User: The target, a bacterial N-acetyltransferase, ends in a phenylalanine, and a nanobody sits against that last residue. Both chains are numbered sequentially, with no antibody scheme.

Target: MSSDEITITNNPEKGRYETTVDGKLALLEYRDAGGQRYYTHTEVPPALEGRGIGSRLACAALDEAQAQQLSIVPLCPFVRSYIDRHPEYKPLVKF

Starting nanobody: QVQLVESGGGLVQAGGSLRLSCTASGRTSDIEVMAWFRQAPGKERDRVSAIFEGGVLIWYHDSVKGRFTISRDNAKNTVYLQMNSLKPEDTAVYYCAALAVFDLRELRPEEYWGQGTQVTVSS

Structure prediction before any mutation:
Amino acid sequence: MSSDEITITNNPEKGRYETTVDGKLALLEYRDAGGQRYYTHTEVPPALEGRGIGSRLACAALDEAQAQQLSIVPLCPFVRSYIDRHPEYKPLVKF
Amino acid sequence: QVQLVESGGGLVQAGGSLRLSCTASGRTSDIEVMAWFRQAPGKERDRVSAIFEGGVLIWYHDSVKGRFTISRDNAKNTVYLQMNSLKPEDTAVYYCAALAVFDLRELRPEEYWGQGTQVTVSS
Repeated sequence: MSSDEITITNNPEKGRYETTVDGKLALLEYRDAGGQRYYTHTEVPPALEGRGIGSRLACAALDEAQAQQLSIVPLCPFVRSYIDRHPEYKPLVKF
Repeated sequence: QVQLVESGGGLVQAGGSLRLSCTASGRTSDIEVMAWFRQAPGKERDRVSAIFEGGVLIWYHDSVKGRFTISRDNAKNTVYLQMNSLKPEDTAVYYCAALAVFDLRELRPEEYWGQGTQVTVSS
């Protein structure tokens, strides 16, 4: 019915949060190492820009990290900026 | 690889200030985080502060918030820790650390540590 209700899924085999909108894949990659989750890359196809999809990927990833009390390392500039704007996630940041 | 050299430690009276410096050399373009840790006698090494690449995201331990300030001079590959309102409990060896990430495909985070600089705060 409405494509406004996008679904963000965690694909642990590929290490990424992802969604497909209008047949195009948007993603936020992560790797787990040393007891920490590293957010490494965010990619939103140009055709999907301006629709808030990157922020929704970051929100889904960080909400799950918060719910599971994961230690995180934001290597991706997009995720760093998101955390700066949403400081409730800062306590999860470890190194 | 990456080498880190700290300076600026010393003896200071309570209420005083010190500024620590940490200069990175080697493969510095791969550094994602630079941080300060400290280890007091008989204690485990503890996190003090960190600054991420780009300089926007900064982290402080609650015990130093409002007293310590981390900053970066990108031209010199140097990170500073300005320590104000020092207390005897701040006495420790302060270590500079860097997290570098090589090889984007494999994601290999590597930690580098300086030799440490002693900070002693007397009553």

How do they meet?

Advisor: Every structure and binding effect here is computed, not measured. The target's Phe95 lies among the binder's Ala35, Phe37, Arg47, Ala50 and Trp59. The binder's Glu32 forms a salt bridge with the target's Arg80, on a helix that CDR2 also touches.

User: Does V101M+P109S sacrifice binding strength?

Advisor: Yes, predicted strength falls, and the starting design remains the running best. In CDR3, Val101 rests on the target's Leu75 and Pro109 on its Tyr38. The variant has no reliable pose, so its contacts cannot explain the loss.

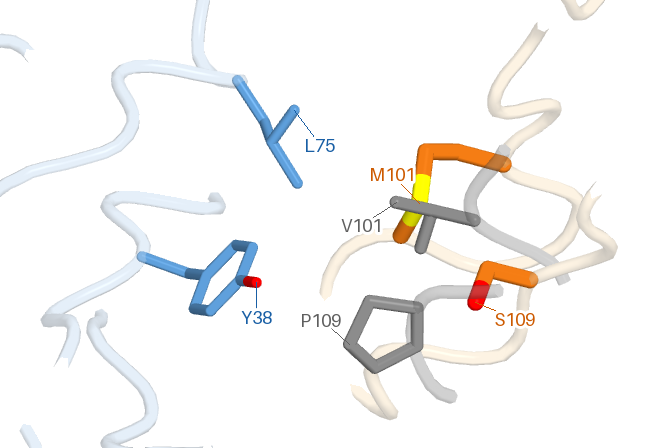
V101M+P109S near the target's Tyr38 and Leu75, with old side chains gray, new ones orange and target residues blue. These views use one predicted model apiece and draw its polar contacts as dashes; only those that persist from model to model count as bonds in the text.

User: Does G54P+V56T leave affinity intact?

Advisor: Predicted affinity actually increases, making this the running best. In CDR2, Val56 only leans on the target's Asp84, whereas the similarly sized Thr56 hydrogen bonds to it. A hydroxyl plausibly suits that carboxylate better than a methyl. Position 54 has no lasting contact either way, though proline may help by stiffening the loop.

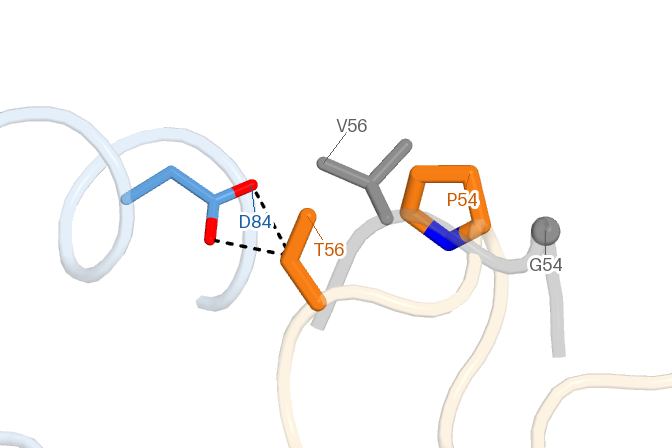
G54P+V56T with the target's Asp84.

User: Is the binder improved by E53D+P109L?

Advisor: It appears not; predicted binding worsens, and the pair is dropped. Asp53 in CDR2 keeps its backbone hydrogen bond to the target's Arg80, and Leu109, like the proline in the running best, touches the target's Leu75. Elsewhere, the binder's Glu32 and Leu104 lose the target's Pro77 and His41 respectively, perhaps because the loops settle differently.

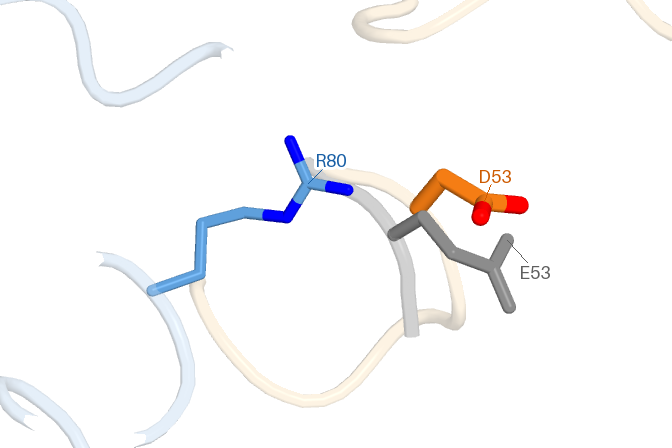
E53D with the target's Arg80.

User: What's the verdict on E32K+E53D?

Advisor: Unfavourable, with weaker predicted binding, so the running best stands. Glu32 in CDR1 touches the target's Leu75 and Pro77 and pairs with its Arg80; Lys32 keeps only Leu75. Asp53 holds its backbone bond, but the pose shifts and the Thr56 hydrogen bond disappears. Putting a positive charge in place of an arginine's partner is a likely cause.

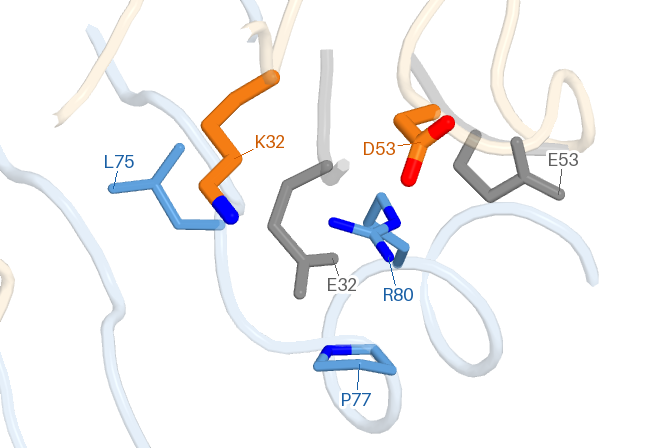
E32K+E53D with the target's Leu75, Pro77 and Arg80.

User: Does E53D+L107M make the association less stable?

Advisor: No, it is predicted to become more stable, and both mutations join the running best. In CDR3, Leu107 touches the target's Glu29 and bonds through its backbone to the target's Arg31; the more flexible Met107 lies against the target's His41 instead. Asp53 keeps its bond to Arg80. The new packing may help, but neither mutation is tested alone.

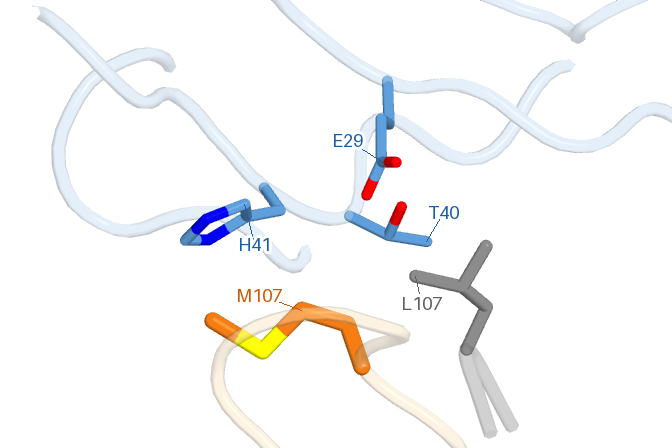
L107M with the target's Glu29, Thr40 and His41.

User: Does V33I+F102I sacrifice binding strength?

Advisor: Yes, in the prediction, so neither is kept. Ile33 in CDR1 touches the target's Phe95 as valine does, and position 102 in CDR3 stays out of steady contact. The binder's Arg105 gains a salt bridge to the target's Glu29, but the binder's Leu99 loses Phe95. The larger isoleucine may crowd its neighbours.

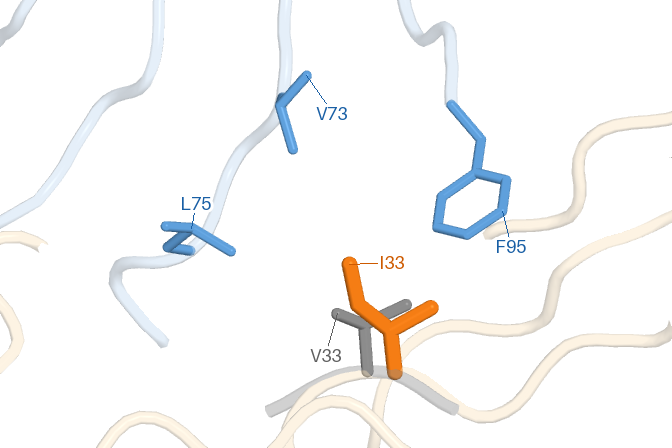
V33I with the target's Val73, Leu75 and Phe95.

User: Does L57Q+L99Q leave affinity intact?

Advisor: No, computed affinity drops sharply, and the pair is discarded. Leu57 in CDR2 lies against the target's Arg80, Ile83 and Lys90, and Leu99 in CDR3 against its Phe95. No dependable pose emerges for the variant, but polar amides would plausibly be poor substitutes at these two hydrophobic contacts.

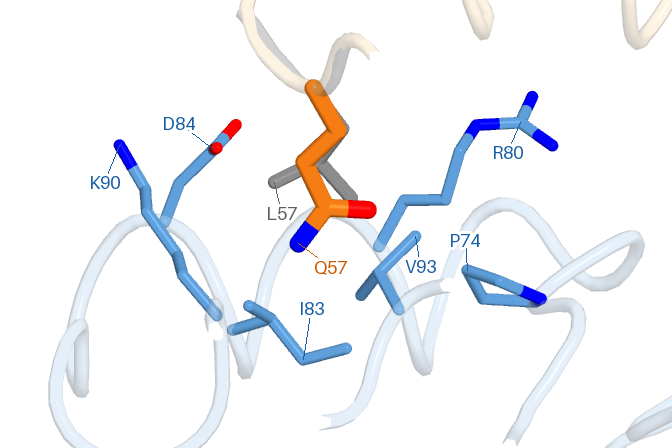
L57Q laid onto the earlier pose, near the target's Arg80, Ile83 and Lys90.

User: Is the binder improved by V33K+L104I?

Advisor: It appears not; modelled binding weakens, and the running best stays. Lys33 still touches the target's Phe95 and adds a hydrogen bond to the backbone of its Lys94. Ile104 in CDR3 trades a backbone bond to the target's His41 for contact with its Thr40. The pose shifts, the binder's Ala35 and Phe37 lose Phe95, and its Arg47 nears the like-charged Lys94, probably outweighing the new bond.

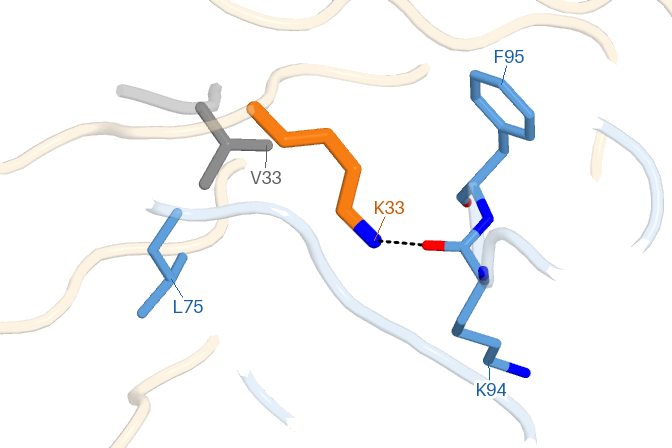
V33K with the target's Leu75, Lys94 and Phe95.

User: What's the verdict on E32D+E106Y?

Advisor: Neutral. Predicted binding is about the same, so the running best is retained. The shorter Asp32 loses the target's Pro77 but keeps its Leu75 and the Arg80 salt bridge, suggesting that charge matters more here than length. Position 106 in CDR3 has no steady contact before or after.

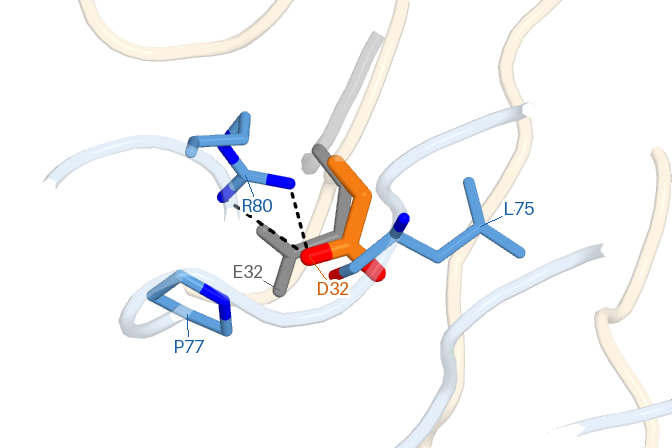
E32D with the target's Leu75, Pro77 and Arg80.

User: Does E32K+E106R make the association less stable?

Advisor: Yes, far less stable in the model, and neither carries forward. Lys32 again gives up the salt bridge to the target's Arg80, while Arg106 finds no lasting partner. The pose moves, and the binder's Trp59 leaves the target's Lys94 and Phe95. Two charge reversals probably suit this positively charged patch badly.

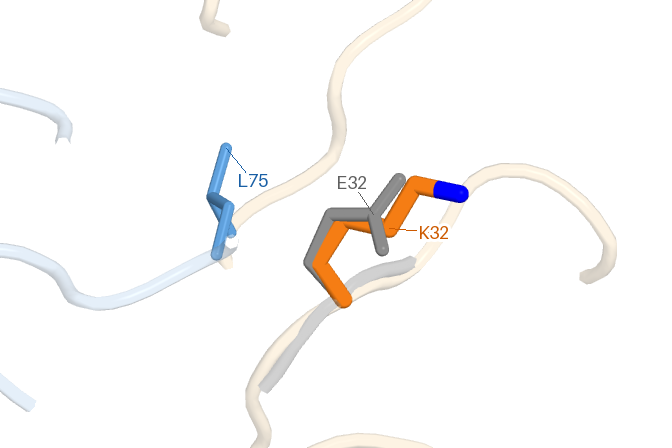
E32K near the target's Leu75, with the old binder laid onto the new pose.

User: Does D53L+L99M sacrifice binding strength?

Advisor: Yes, strength is expected to fall, so both are set aside. Met99 keeps the target's Phe95 and also reaches its Tyr38 and Leu75. Leu53 preserves the backbone bond to the target's Arg80 but removes a negative charge nearby, and the binder's Leu57 slips off Arg80 and Ile83. Those losses may outweigh methionine's wider reach.

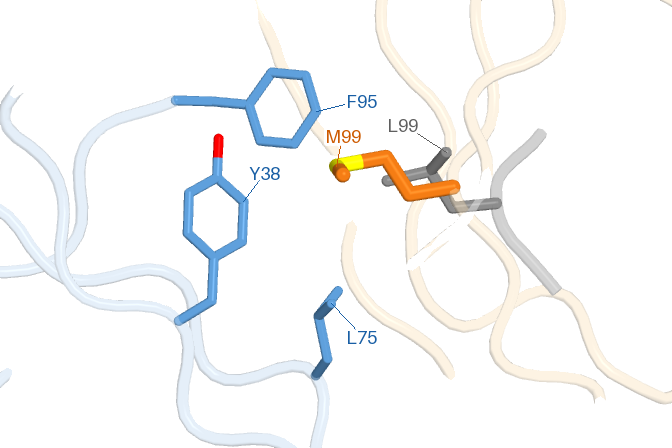
L99M with the target's Tyr38, Leu75 and Phe95.

User: Does T56I+L99F leave affinity intact?

Advisor: No, predicted affinity drops steeply, and the running best holds. Ile56 touches the target's Asp84 but cannot hydrogen bond to it as threonine does. Phe99 still meets the target's Phe95. The missing hydroxyl is the visible loss, though the bulkier ring may also contribute.

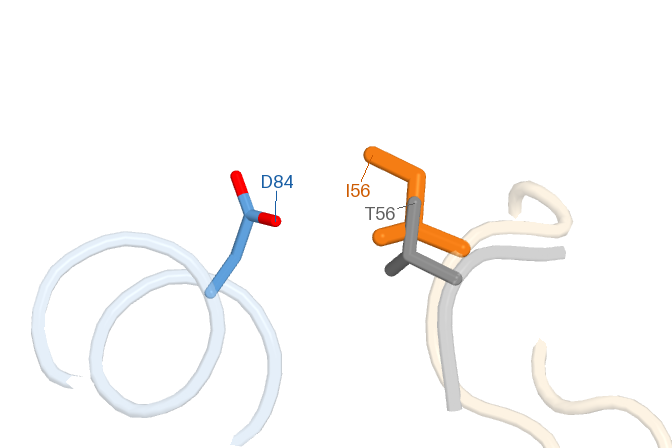
T56I with the target's Asp84.

User: Is the binder improved by E32K+T56V?

Advisor: It appears not; computed binding is much worse, and the pair is rejected. The mutations remove the carboxylate that pairs with the target's Arg80 and the hydroxyl that bonds to its Asp84. The variant's pose is too uncertain to read, but losing both polar links is a reasonable explanation.

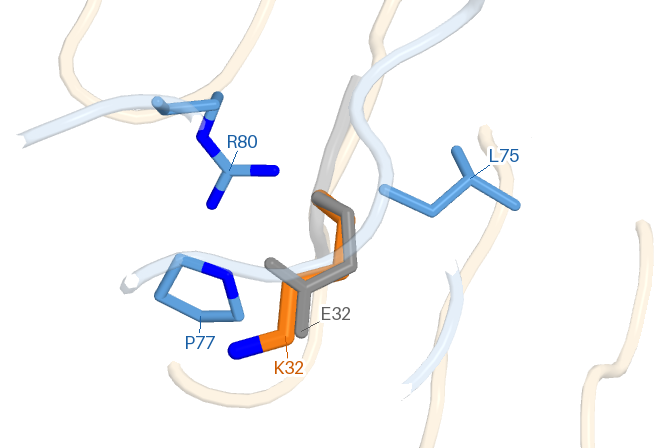
E32K laid onto the earlier pose, with the target's Leu75, Pro77 and Arg80.

User: What's the verdict on A35L+D53R?

Advisor: Unfavourable: predicted binding weakens, so neither is adopted. Leu35 in CDR1 touches the target's Phe95 as alanine does, but the binder's Val33 and Phe37 lose that ring, which suggests crowding. Arg53 keeps the backbone bond to the target's Arg80 while bringing a like charge close to it.

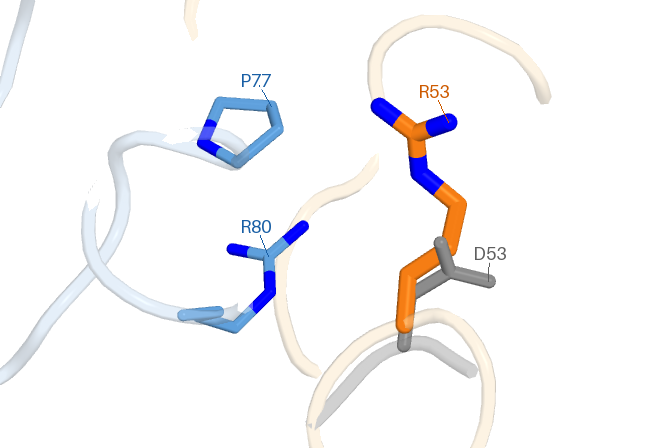
D53R with the target's Pro77 and Arg80.

User: Does D53Q+L99T make the association less stable?

Advisor: Yes, modelled stability declines, leaving the running best unchanged. Gln53 retains the backbone bond to the target's Arg80 but carries no charge. The small, polar Thr99 loses the target's Phe95 and only grazes its Leu75, probably leaving the ring less well covered.

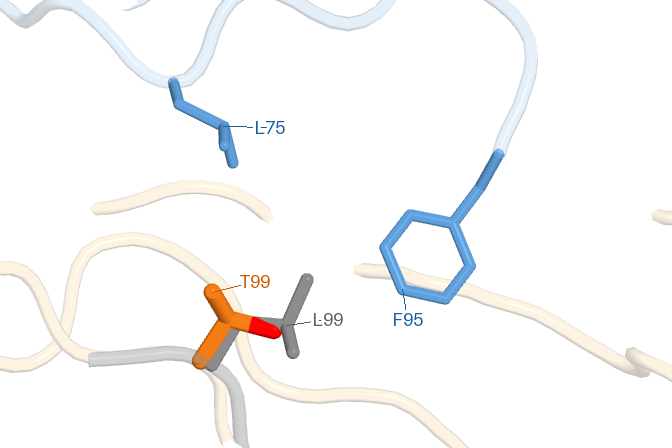
L99T with the target's Leu75 and Phe95.

User: Does T56K+M107L sacrifice binding strength?

Advisor: Yes, the predicted loss is large, and both are dropped. Lysine could in principle pair with the target's Asp84, but Lys56 only brushes it and Arg80, and threonine's hydrogen bond is gone. Leu107 leaves the target's His41 for its Arg31 and Tyr38 as the pose shifts. Lysine may simply be too long here.

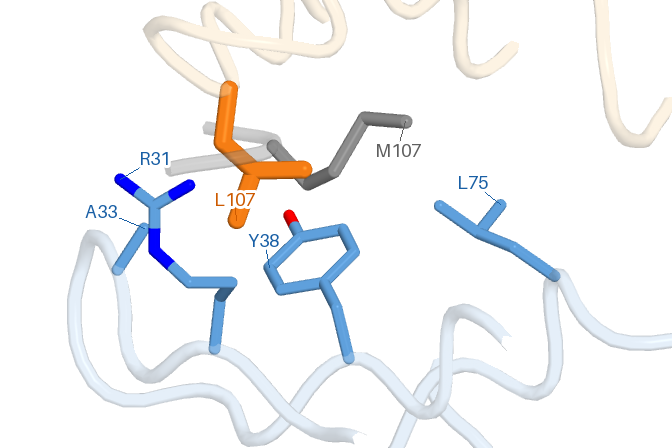
M107L near the target's Arg31, Ala33, Tyr38 and Leu75, with the old binder laid onto the new pose.

User: Does R108L+E110A leave affinity intact?

Advisor: Predicted affinity actually rises, and this becomes the running best. Both mutations replace charged CDR3 side chains with nonpolar ones. Neither position steadily touches the target before or after, so contacts do not explain the gain.

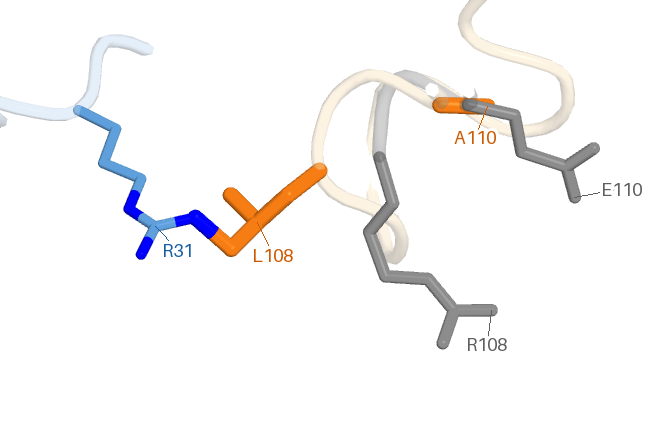
R108L+E110A with the target's Arg31.

User: Which design is best overall?

Advisor: That one, carrying E53D+G54P+V56T+L107M+R108L+E110A. It is predicted to bind far better than the start, with moderate confidence in the interface.

Final nanobody: QVQLVESGGGLVQAGGSLRLSCTASGRTSDIEVMAWFRQAPGKERDRVSAIFDPGTLIWYHDSVKGRFTISRDNAKNTVYLQMNSLKPEDTAVYYCAALAVFDLREMLPAEYWGQGTQVTVSS

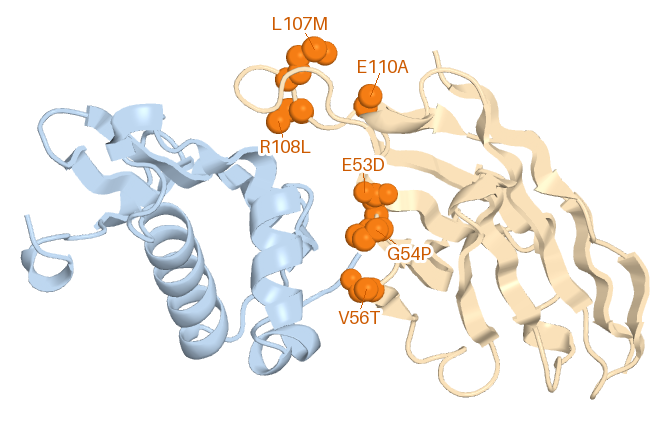
The final complex, target pale blue and binder pale orange, with side chains that differ from the start as orange spheres.

User: What does this target want from a binder?

Advisor: The predictions favor a close-fitting, mostly hydrophobic pocket around the target's Phe95, built from the binder's Val33, Ala35, Phe37, Ala50, Trp59 and Leu99, with Arg47 bonding to the Phe95 backbone. The binder's Phe52 covers the target's Val73, Pro74, Arg80 and Val93, and its Leu57 extends that packing to Ile83 and Lys90.

The target's Arg80 is best served by an acid at binder position 32 and a backbone hydrogen bond from position 53, where the best design has aspartate. Its Asp84 suits a small hydrogen-bond donor, threonine, at binder position 56.

The predictions argue against positive charge at binder positions 32 and 53, hydrophobic or long side chains at 56, polar ones at 57 and 99, and extra bulk around the target's Phe95. Since every step pairs two mutations, these preferences remain inferences.